# Mutating a nanobody against a DUF1841 family protein

The target was a DUF1841 family protein from Alphaproteobacteria.

Target sequence: MQRYDPLEAPDPQEWLALEEQERIAVTKDYHQRARIRLPNATAHAIGHVIVENQIALGDKMPARRTAQRLMEEGLDRHEAIHAIGVVLMGHLHELMKAAKSDGDPNARYFAELERLTAKDWRNLE

Starting nanobody, numbered sequentially: DVQLQESGGGLVQAGGSLRLSCAASGSNSLIVLMGWWRQAPGKEREFVARIDYEGTIKLADSVKGRFTISIDSAENTLALQMNRLKPEDTAVYYCFAYAVQIYWGQGTQVTVSS

In silico complex, binder last:
Amino acid sequence: MQRYDPLEAPDPQEWLALEEQERIAVTKDYHQRARIRLPNATAHAIGHVIVENQIALGDKMPARRTAQRLMEEGLDRHEAIHAIGVVLMGHLHELMKAAKSDGDPNARYFAELERLTAKDWRNLE
Amino acid sequence: DVQLQESGGGLVQAGGSLRLSCAASGSNSLIVLMGWWRQAPGKEREFVARIDYEGTIKLADSVKGRFTISIDSAENTLALQMNRLKPEDTAVYYCFAYAVQIYWGQGTQVTVSS
């Protein structure tokens, strides 16, 4: 695979053809080359990879259109991935914390993505 | 899509043991979280146990010391060892996995008779 750069969408078929450990490795390599300092580089890379996987699945997941909308609202692609990643990490945290389940957790995550805006992300500055 | 197939449920007397298995297939996406939930008749589905990609385990308080969760990476199979079973452990046990979203198995019945 050529070098991964989150500012440019990878070809979905090439991305999904990689082994998952390779996806994690190329994502970690980007953050190291960009000198982005992270408290937990592996956890960050995994969240980043999950978002890219969701985007690569296209219309099956809301993530691709959410990223496109966030970029139309003024984020670059890497910022859009991180904005979705914050929602994803909150979703996973609720799943890991929950003692009981009411409703469809997938639908809850999808609804949160539909509400996400670039203004929400910028206000977390 | 991830497909999950549970096995190992059945009828057992109180104090007995069962081992549940869950085989995952279908997706080339990283499974970051796997585990078990259960649902007794007339009750909400409740958490039982989970293990993440780093091997970190959490068990519900009601099953600590009696249940063990593990992954056989060679067989890509999640296991739940259930010891010292009680009638209140009677439920349908659902395997779950998180990859790009949550996937659920069809469930396997565990019945613990007094």
């Amino acid at each position: 695979m050529q070098r991964y750069d989150p500012l440019e969408a990878p070809d979905p078929q090439e991305w999904l053809a990689l082994e998952e450990q390779e996806r994690i490795a190329v994502t970690k390599d980007y953050h190291q080359r960009a000198r982005i300092r992270l408290p937990n580089a592996t956890a960050h890379a995994i969240g980043h990879v999950i978002v890219e996987n969701q985007i690569a699945l296209g219309d099956k997941m809301p993530a691709r259109r959410t990223a496109q909308r966030l970029m139309e609202e003024g984020l670059d692609r890497h910022e859009a991935i991180h904005a979705i990643g914050v929602v994803l990490m909150g979703h996973l945290h609720e799943l890991m914390k929950a003692a009981k389940s009411d409703g469809d957790p997938n639908a809850r995550y999808f609804a949160e993505l539909e509400r996400l805006t670039a203004k929400d992300w910028r206000n977390l500055e | 899509d991830v497909q999950l197939q549970e096995s190992g449920g059945g009828l057992v007397q109180a104090g007995g043991s069962l081992r549940l298995s869950c085989a995952a297939s279908g997706s080339n996406s990283l499974i970051v979280l796997m585990g078990w939930w259960r649902q007794a008749p007339g009750k909400e589905r409740e958490f039982v146990a989970r293990i993440d990609y780093e091997g970190t385990i959490k068990l519900a308080d009601s099953v600590k010391g009696r249940f063990t969760i593990s992954i056989d990476s060679a067989e890509n199979t999640l296991a739940l060892q259930m010891n010292r079973l009680k009638p209140e452990d009677t439920a349908v046990y659902y395997c779950f996995a998180y990859a790009v979203q949550i996937y659920w198995g069809q469930g396997t019945q565990v019945t613990v008779s007094s």

All structures were modeled, so every binding effect described here is a prediction rather than a measurement.

## Ile102Leu

Ile102, in the binder's CDR3, rested against target Leu95 and Pro105, and its backbone hydrogen-bonded to Asn106. Ile102Leu seemed not to matter for predicted binding, and the starting design remained the parent sequence. Leucine kept the hydrogen bond but lost the packing, while binder Trp37 and Arg45 lost contacts with the target loop around Ser101.

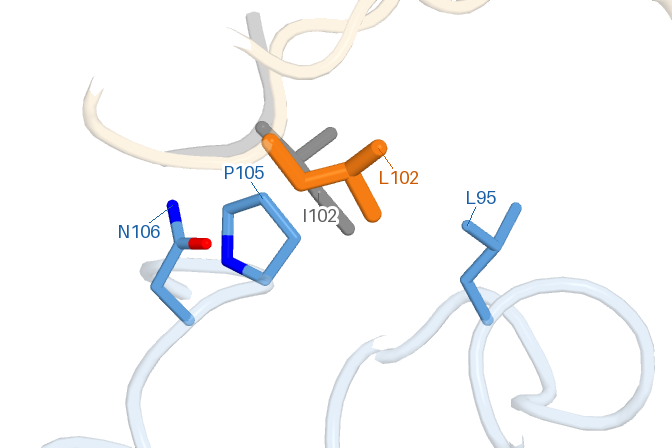
Ile102Leu near target Leu95, Pro105 and Asn106, with the old side chain gray, the new one orange and target residues blue. The close-ups each come from a single predicted structure, whose polar contacts are dashed; the text counts only contacts that most of the models share.

## Ile102Lys

Lysine was next placed at the same position, where isoleucine had touched target Leu95 and Pro105. The modeled complex was likely far looser than the parent's, and the mutation was discarded. No reliable binding geometry emerged, perhaps because a charged amine was costly beside these nonpolar residues.

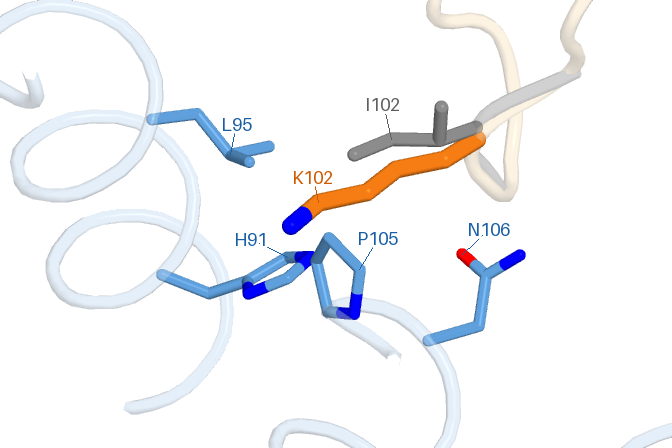
Ile102Lys, laid onto the parent's pose, near target His91, Leu95, Pro105 and Asn106.

## Gln101Glu

Binder Gln101, also in CDR3, touched target Met61 and Asn106 and hydrogen-bonded to the latter. With Gln101Glu introduced, binding was predicted to weaken sharply, so glutamine stayed. The variant could not be placed with confidence. Glutamate has nearly the same shape as glutamine, which points to its negative charge as the problem.

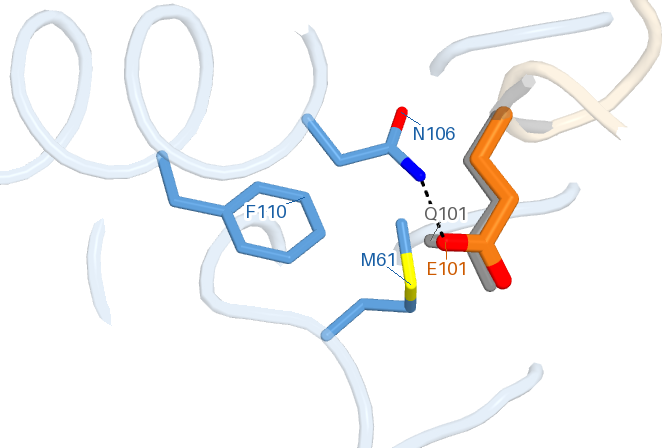
Gln101Glu near target Met61, Asn106 and Phe110.

## Tyr98Asp

The ring of CDR3 residue Tyr98 lay against target Leu88, His91, Leu92 and Leu95. According to the model, Tyr98Asp greatly diminished binding, and it was dropped. No dependable pose was found. A short carboxylate could probably neither cover this leucine-rich helical surface nor repay the cost of shedding water.

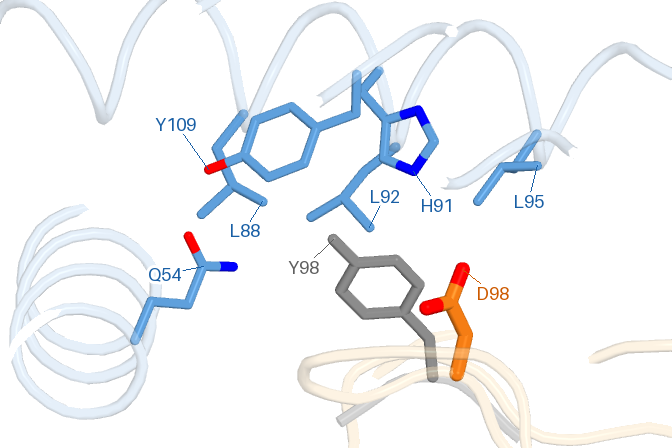
Tyr98Asp near target Leu88, His91, Leu92 and Leu95.

## Ser29Phe

Ser29, in the binder's CDR1, only grazed target Glu20, Arg23 and Asn53. After Ser29Phe, the binder was predicted to hold the target more tightly, and this variant became the parent sequence. The ring packed against target Leu16, Arg23, Asn53 and Leu57, apparently burying surface that serine was too small to reach.

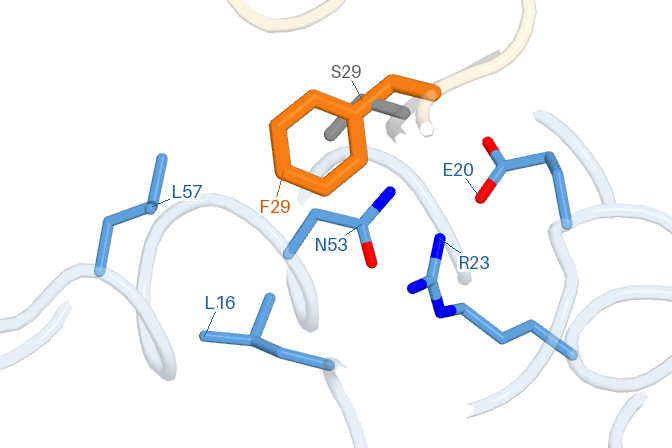
Ser29Phe near target Leu16, Glu20, Arg23, Asn53 and Leu57.

## Phe29Thr

Threonine then replaced the binder ring that spanned target Leu16, Arg23, Asn53 and Leu57. The change seemed to hurt predicted binding, so Phe29 was retained. Threonine reached only Asn53, and binder Asn28 lost its hydrogen bond to the target's Leu16 backbone. Like serine, it was probably too small for the site.

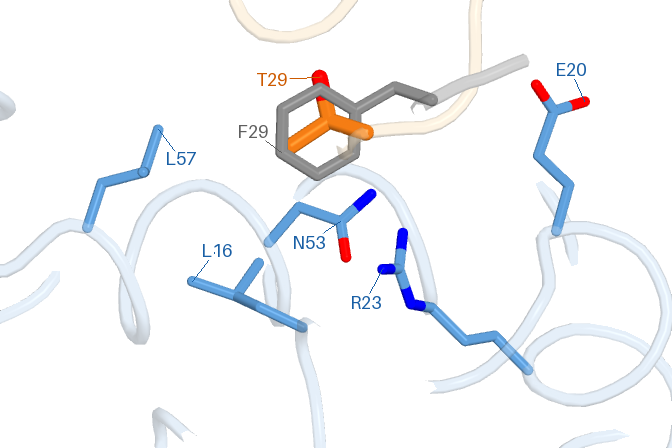
Phe29Thr near target Leu16, Arg23, Asn53 and Leu57.

## Ile102Leu with Phe29 present

Ile102Leu was tried again in the new parent, where isoleucine still touched target Leu95 and Pro105 and bonded through its backbone to Asn106. It seemed to help predicted binding and was carried forward. Leucine now preserved all these contacts, while target Ala98 exchanged binder Trp37 for Phe47 as a partner. The contacts did not clearly explain the gain, but the same mutation evidently could fare differently in another background.

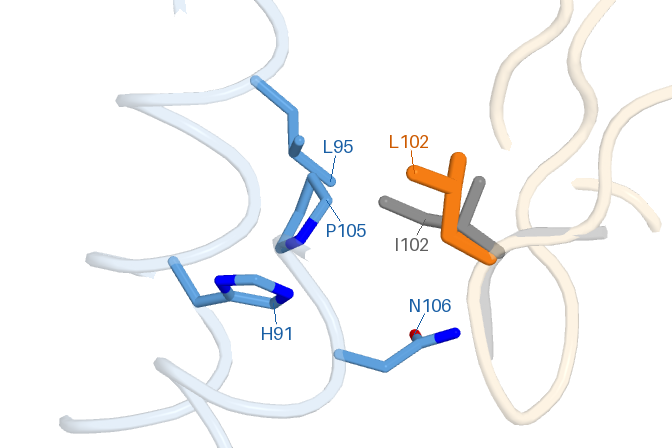
Ile102Leu near target His91, Leu95, Pro105 and Asn106.

## Lys58Leu + Tyr98Phe

Binder Lys58, in CDR2, scarcely met target Met96, while binder Tyr98 lay on target Leu88, His91, Leu92 and Leu95. The modeled complex bearing both mutations was likely tighter, and it became the parent. Leu58 packed on Met96, as did binder Phe47, and Phe98 settled against target Ile50, Leu88 and Leu92. Both mutations removed polar groups near hydrophobic surface, a plausible benefit, but neither was tested alone.

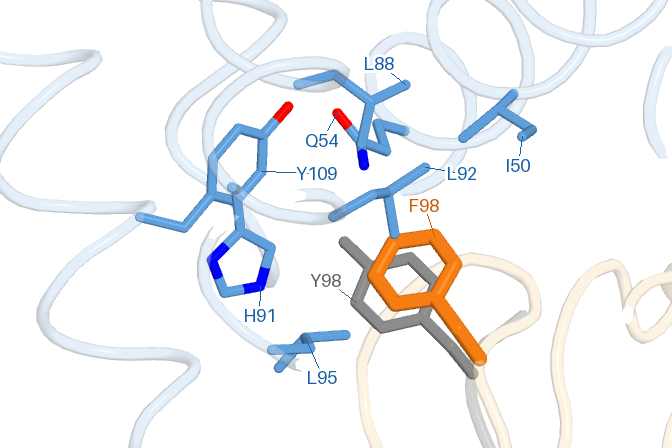
Tyr98Phe near target Ile50, Leu88, His91, Leu92 and Leu95.

## Ile57Thr + Gln101Met

Binder Ile57, in CDR2, had no steady partner, and binder Gln101 now touched only target Asn106. With both mutations introduced, binding was expected to stay about the same, and the parent was kept. Thr57 made no lasting contact either, while Met101 touched target Met61 as well as Asn106. Position 101 thus appeared to tolerate an uncharged side chain of similar length.

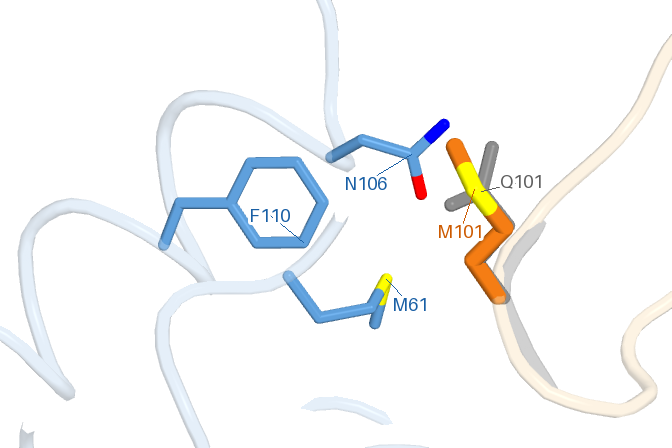
Gln101Met near target Met61, Asn106 and Phe110.

## Val32Ile

Val32, in the binder's CDR1, packed against target Ile50. The model indicated that Val32Ile diminished binding, so valine stayed. Isoleucine additionally reached target Leu92, but binder Phe47 and Leu58 both lost Met96. The extra methyl group may have shifted the binder, trading established packing for a nearby contact.

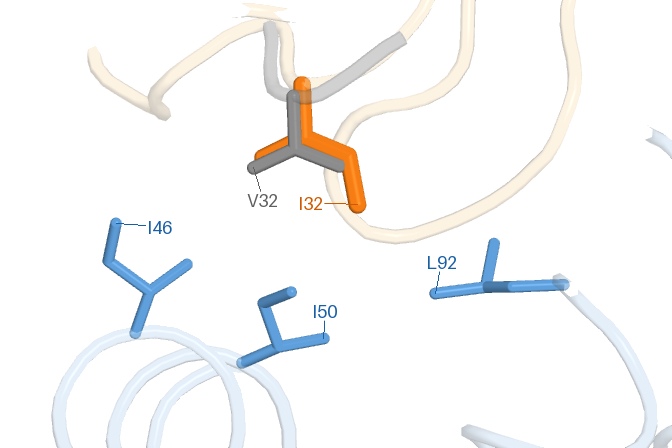
Val32Ile near target Ile46, Ile50 and Leu92.

## Tyr53Gly

Binder Tyr53, in CDR2, rested on target Ile46. After Tyr53Gly, the predicted hold on the target was far looser, and the mutation was rejected. Glycine made no steady contact, and binder Leu30 lost its backbone hydrogen bond to target Glu20. The ring may have both covered Ile46 and supported the neighboring CDR1.

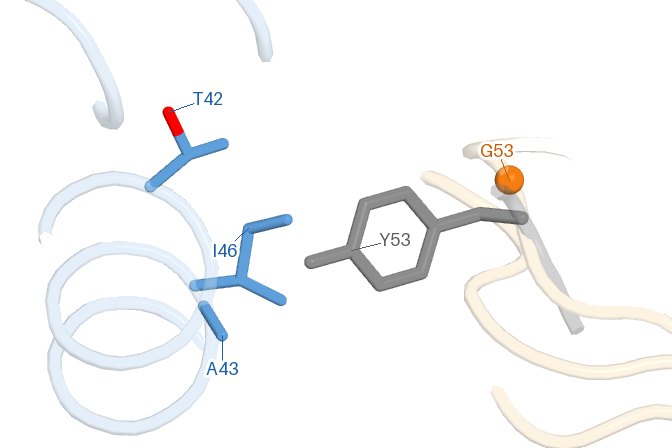
Tyr53Gly near target Thr42, Ala43 and Ile46.

## Thr56Ser

Thr56, in the binder's CDR2, had no persistent contact with the target. The Thr56Ser change seemed to do nothing to predicted binding and was not adopted. Serine also stayed clear of the target, so the missing methyl group presumably had little to contribute.

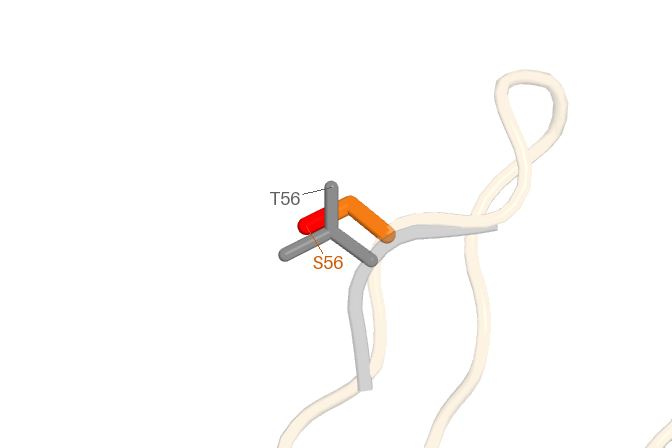
Thr56Ser, with no target residue close enough to be drawn.

## Val32Ile + Leu33Gly

In CDR1, Val32 touched target Ile50, while Leu33 only brushed target Leu92 and Leu95. The pair of mutations seemed to hurt predicted binding severely and was discarded. Ile32 kept Ile50, Gly33 had no steady partner, and binder Leu58 lost target Met96. Val32Ile alone had cost less, suggesting that glycine added to the damage, perhaps by making the loop more flexible.

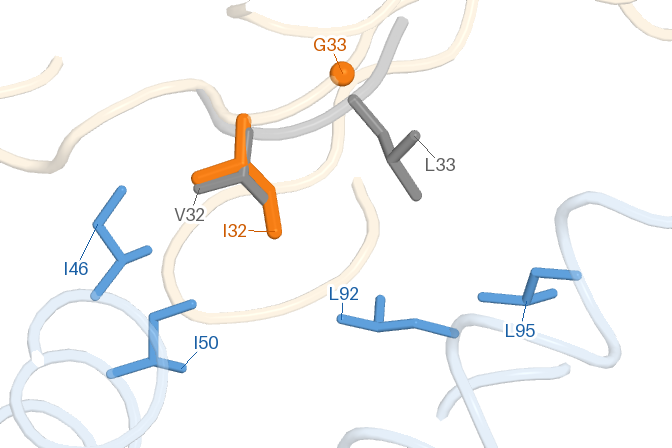
Val32Ile + Leu33Gly near target Ile46, Ile50, Leu92 and Leu95.

## Leu30Asn + Gln101Asp

Binder Leu30, in CDR1, packed on target Glu20 and Ile46 and bonded to Glu20 through its backbone, while binder Gln101 touched target Asn106. The modeled complex with both mutations was likely far looser, so the parent stood. The model found no convincing arrangement. Aspartate echoed the earlier glutamate at position 101, but putting polar asparagine beside Ile46 could also have contributed.

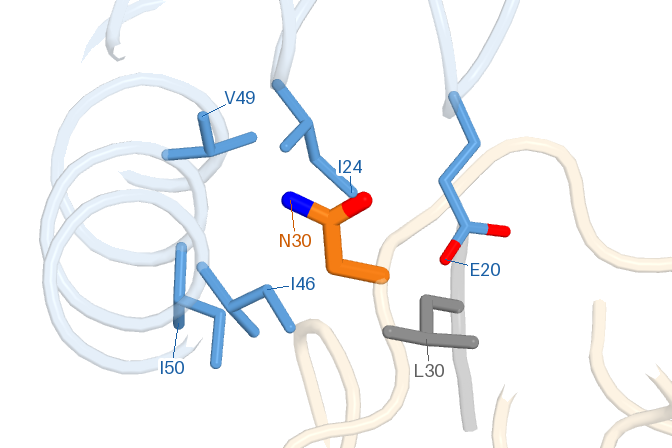
Leu30Asn near target Glu20, Ile24, Ile46 and Ile50.

## Val100Met

Val100, in the binder's CDR3, sat against target Asn53, Gln54 and Leu57, with a backbone hydrogen bond to Gln54. With Val100Met introduced, binding was predicted to weaken greatly, and valine was retained. Methionine kept the bond but lost the packing on Gln54. Binder Phe29, Val32 and Phe47 also lost target Leu57, Ile50 and Met96, respectively, as though the longer side chain had wedged the surfaces apart.

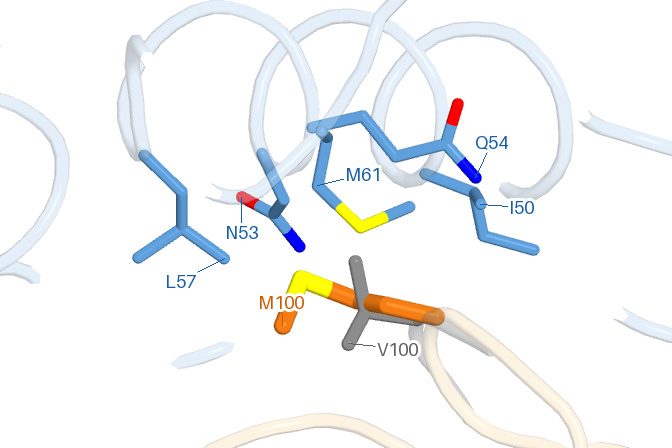
Val100Met near target Ile50, Asn53, Gln54, Leu57 and Met61.

## Leu102Thr

Binder Leu102 touched target Leu95 and Pro105 and bonded through its backbone to Asn106. In the model, Leu102Thr had no evident effect on binding, and leucine stayed. Threonine kept Pro105 and the bond but lost Leu95. Binder Phe47 and Leu58 also let go of target Met96, losses possibly offset by new hydrogen bonds from binder Asn28 to target Leu16 and Arg23.

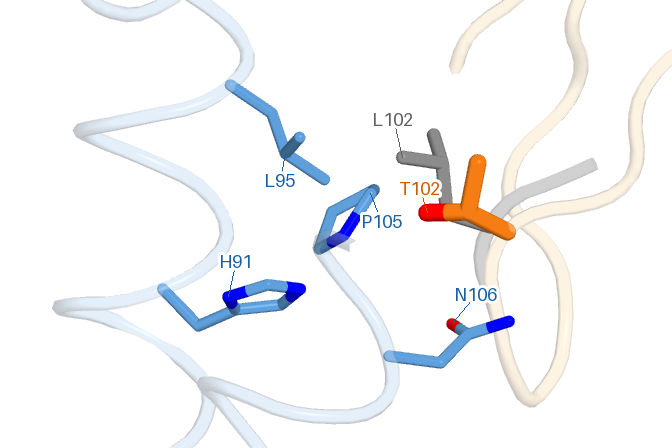
Leu102Thr near target His91, Leu95, Pro105 and Asn106.

## Leu30Pro

Binder Leu30 lay against target Glu20 and Ile46, its backbone hydrogen-bonded to Glu20. After Leu30Pro, the binder was predicted to hold on much more loosely, and the variant was dropped. Proline still touched Glu20 but lost both the bond and Ile46. Its lack of a backbone NH and its shorter reach probably accounted for these losses.

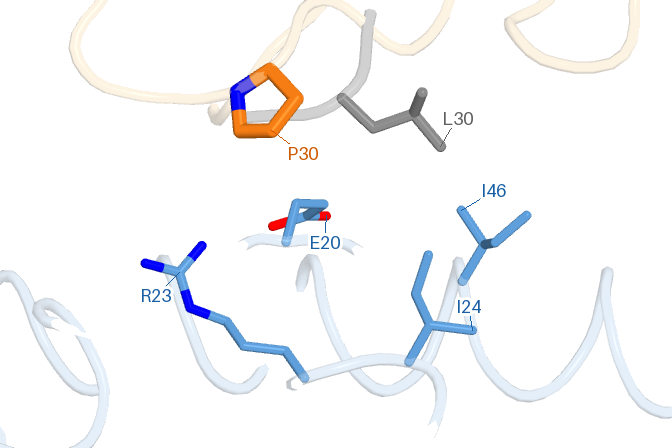
Leu30Pro near target Glu20, Arg23, Ile24 and Ile46.

## Val32His + Tyr53Phe

Binder Val32 and Tyr53 packed on target Ile50 and Ile46, respectively. The combined change seemed to hurt predicted binding and was not kept. Phe53 retained Ile46 and His32 touched both isoleucines, but binder Leu30 lost Ile46 and its hydrogen bond to target Glu20. Histidine may have crowded Leu30, although the missing tyrosine hydroxyl could not be ruled out as a cause.

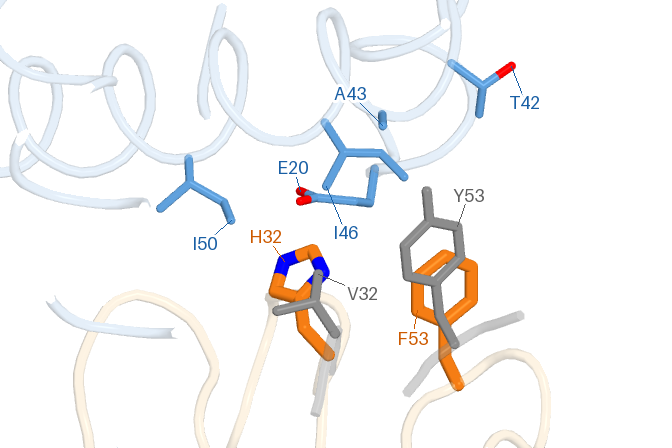
Val32His + Tyr53Phe near target Glu20, Thr42, Ala43, Ile46 and Ile50.

## The resulting design

The best design carried Ser29Phe + Lys58Leu + Tyr98Phe + Ile102Leu. It was predicted to bind far better than the starting nanobody, with a confidently modeled interface.

Final sequence: DVQLQESGGGLVQAGGSLRLSCAASGSNFLIVLMGWWRQAPGKEREFVARIDYEGTILLADSVKGRFTISIDSAENTLALQMNRLKPEDTAVYYCFAFAVQLYWGQGTQVTVSS

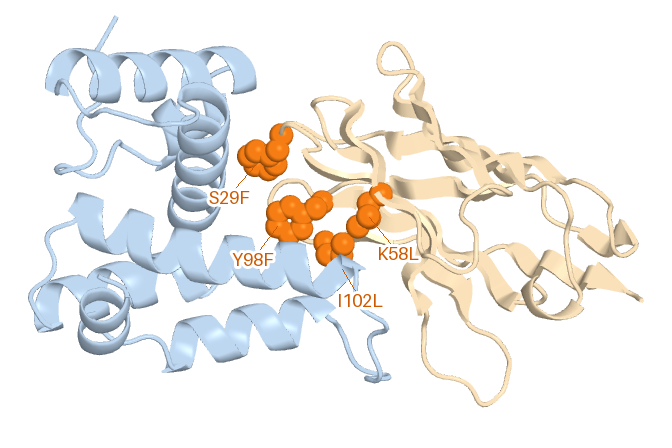
The final complex, with the target pale blue, the binder pale orange and side chains that differ from the start as orange spheres.

## What the target wants from a binder

The predictions favored hydrophobic side chains sized to fit the target's helices. These included a large ring at binder position 29 against target Leu16, Arg23, Asn53 and Leu57, and aromatics at 53 against Ile46 and at 98 against Ile50, Leu88 and Leu92. Target Met96 was covered by binder Phe47, Arg50 and Leu58, the last adopted only together with Phe98. Compact valines suited positions 32 and 100, where larger residues added no predicted benefit.

Backbone hydrogen bonds ran from binder positions 30, 100 and 102 to target Glu20, Gln54 and Asn106, respectively. Leucine was favored at 30 and worked at 102, where threonine was also tolerated, while 101 accepted glutamine or methionine. The predictions argued against acidic residues at 98 and 101, lysine at 102, proline at 30, and glycine at 53 and probably 33. A new contact was of doubtful value when it came at the expense of packing elsewhere.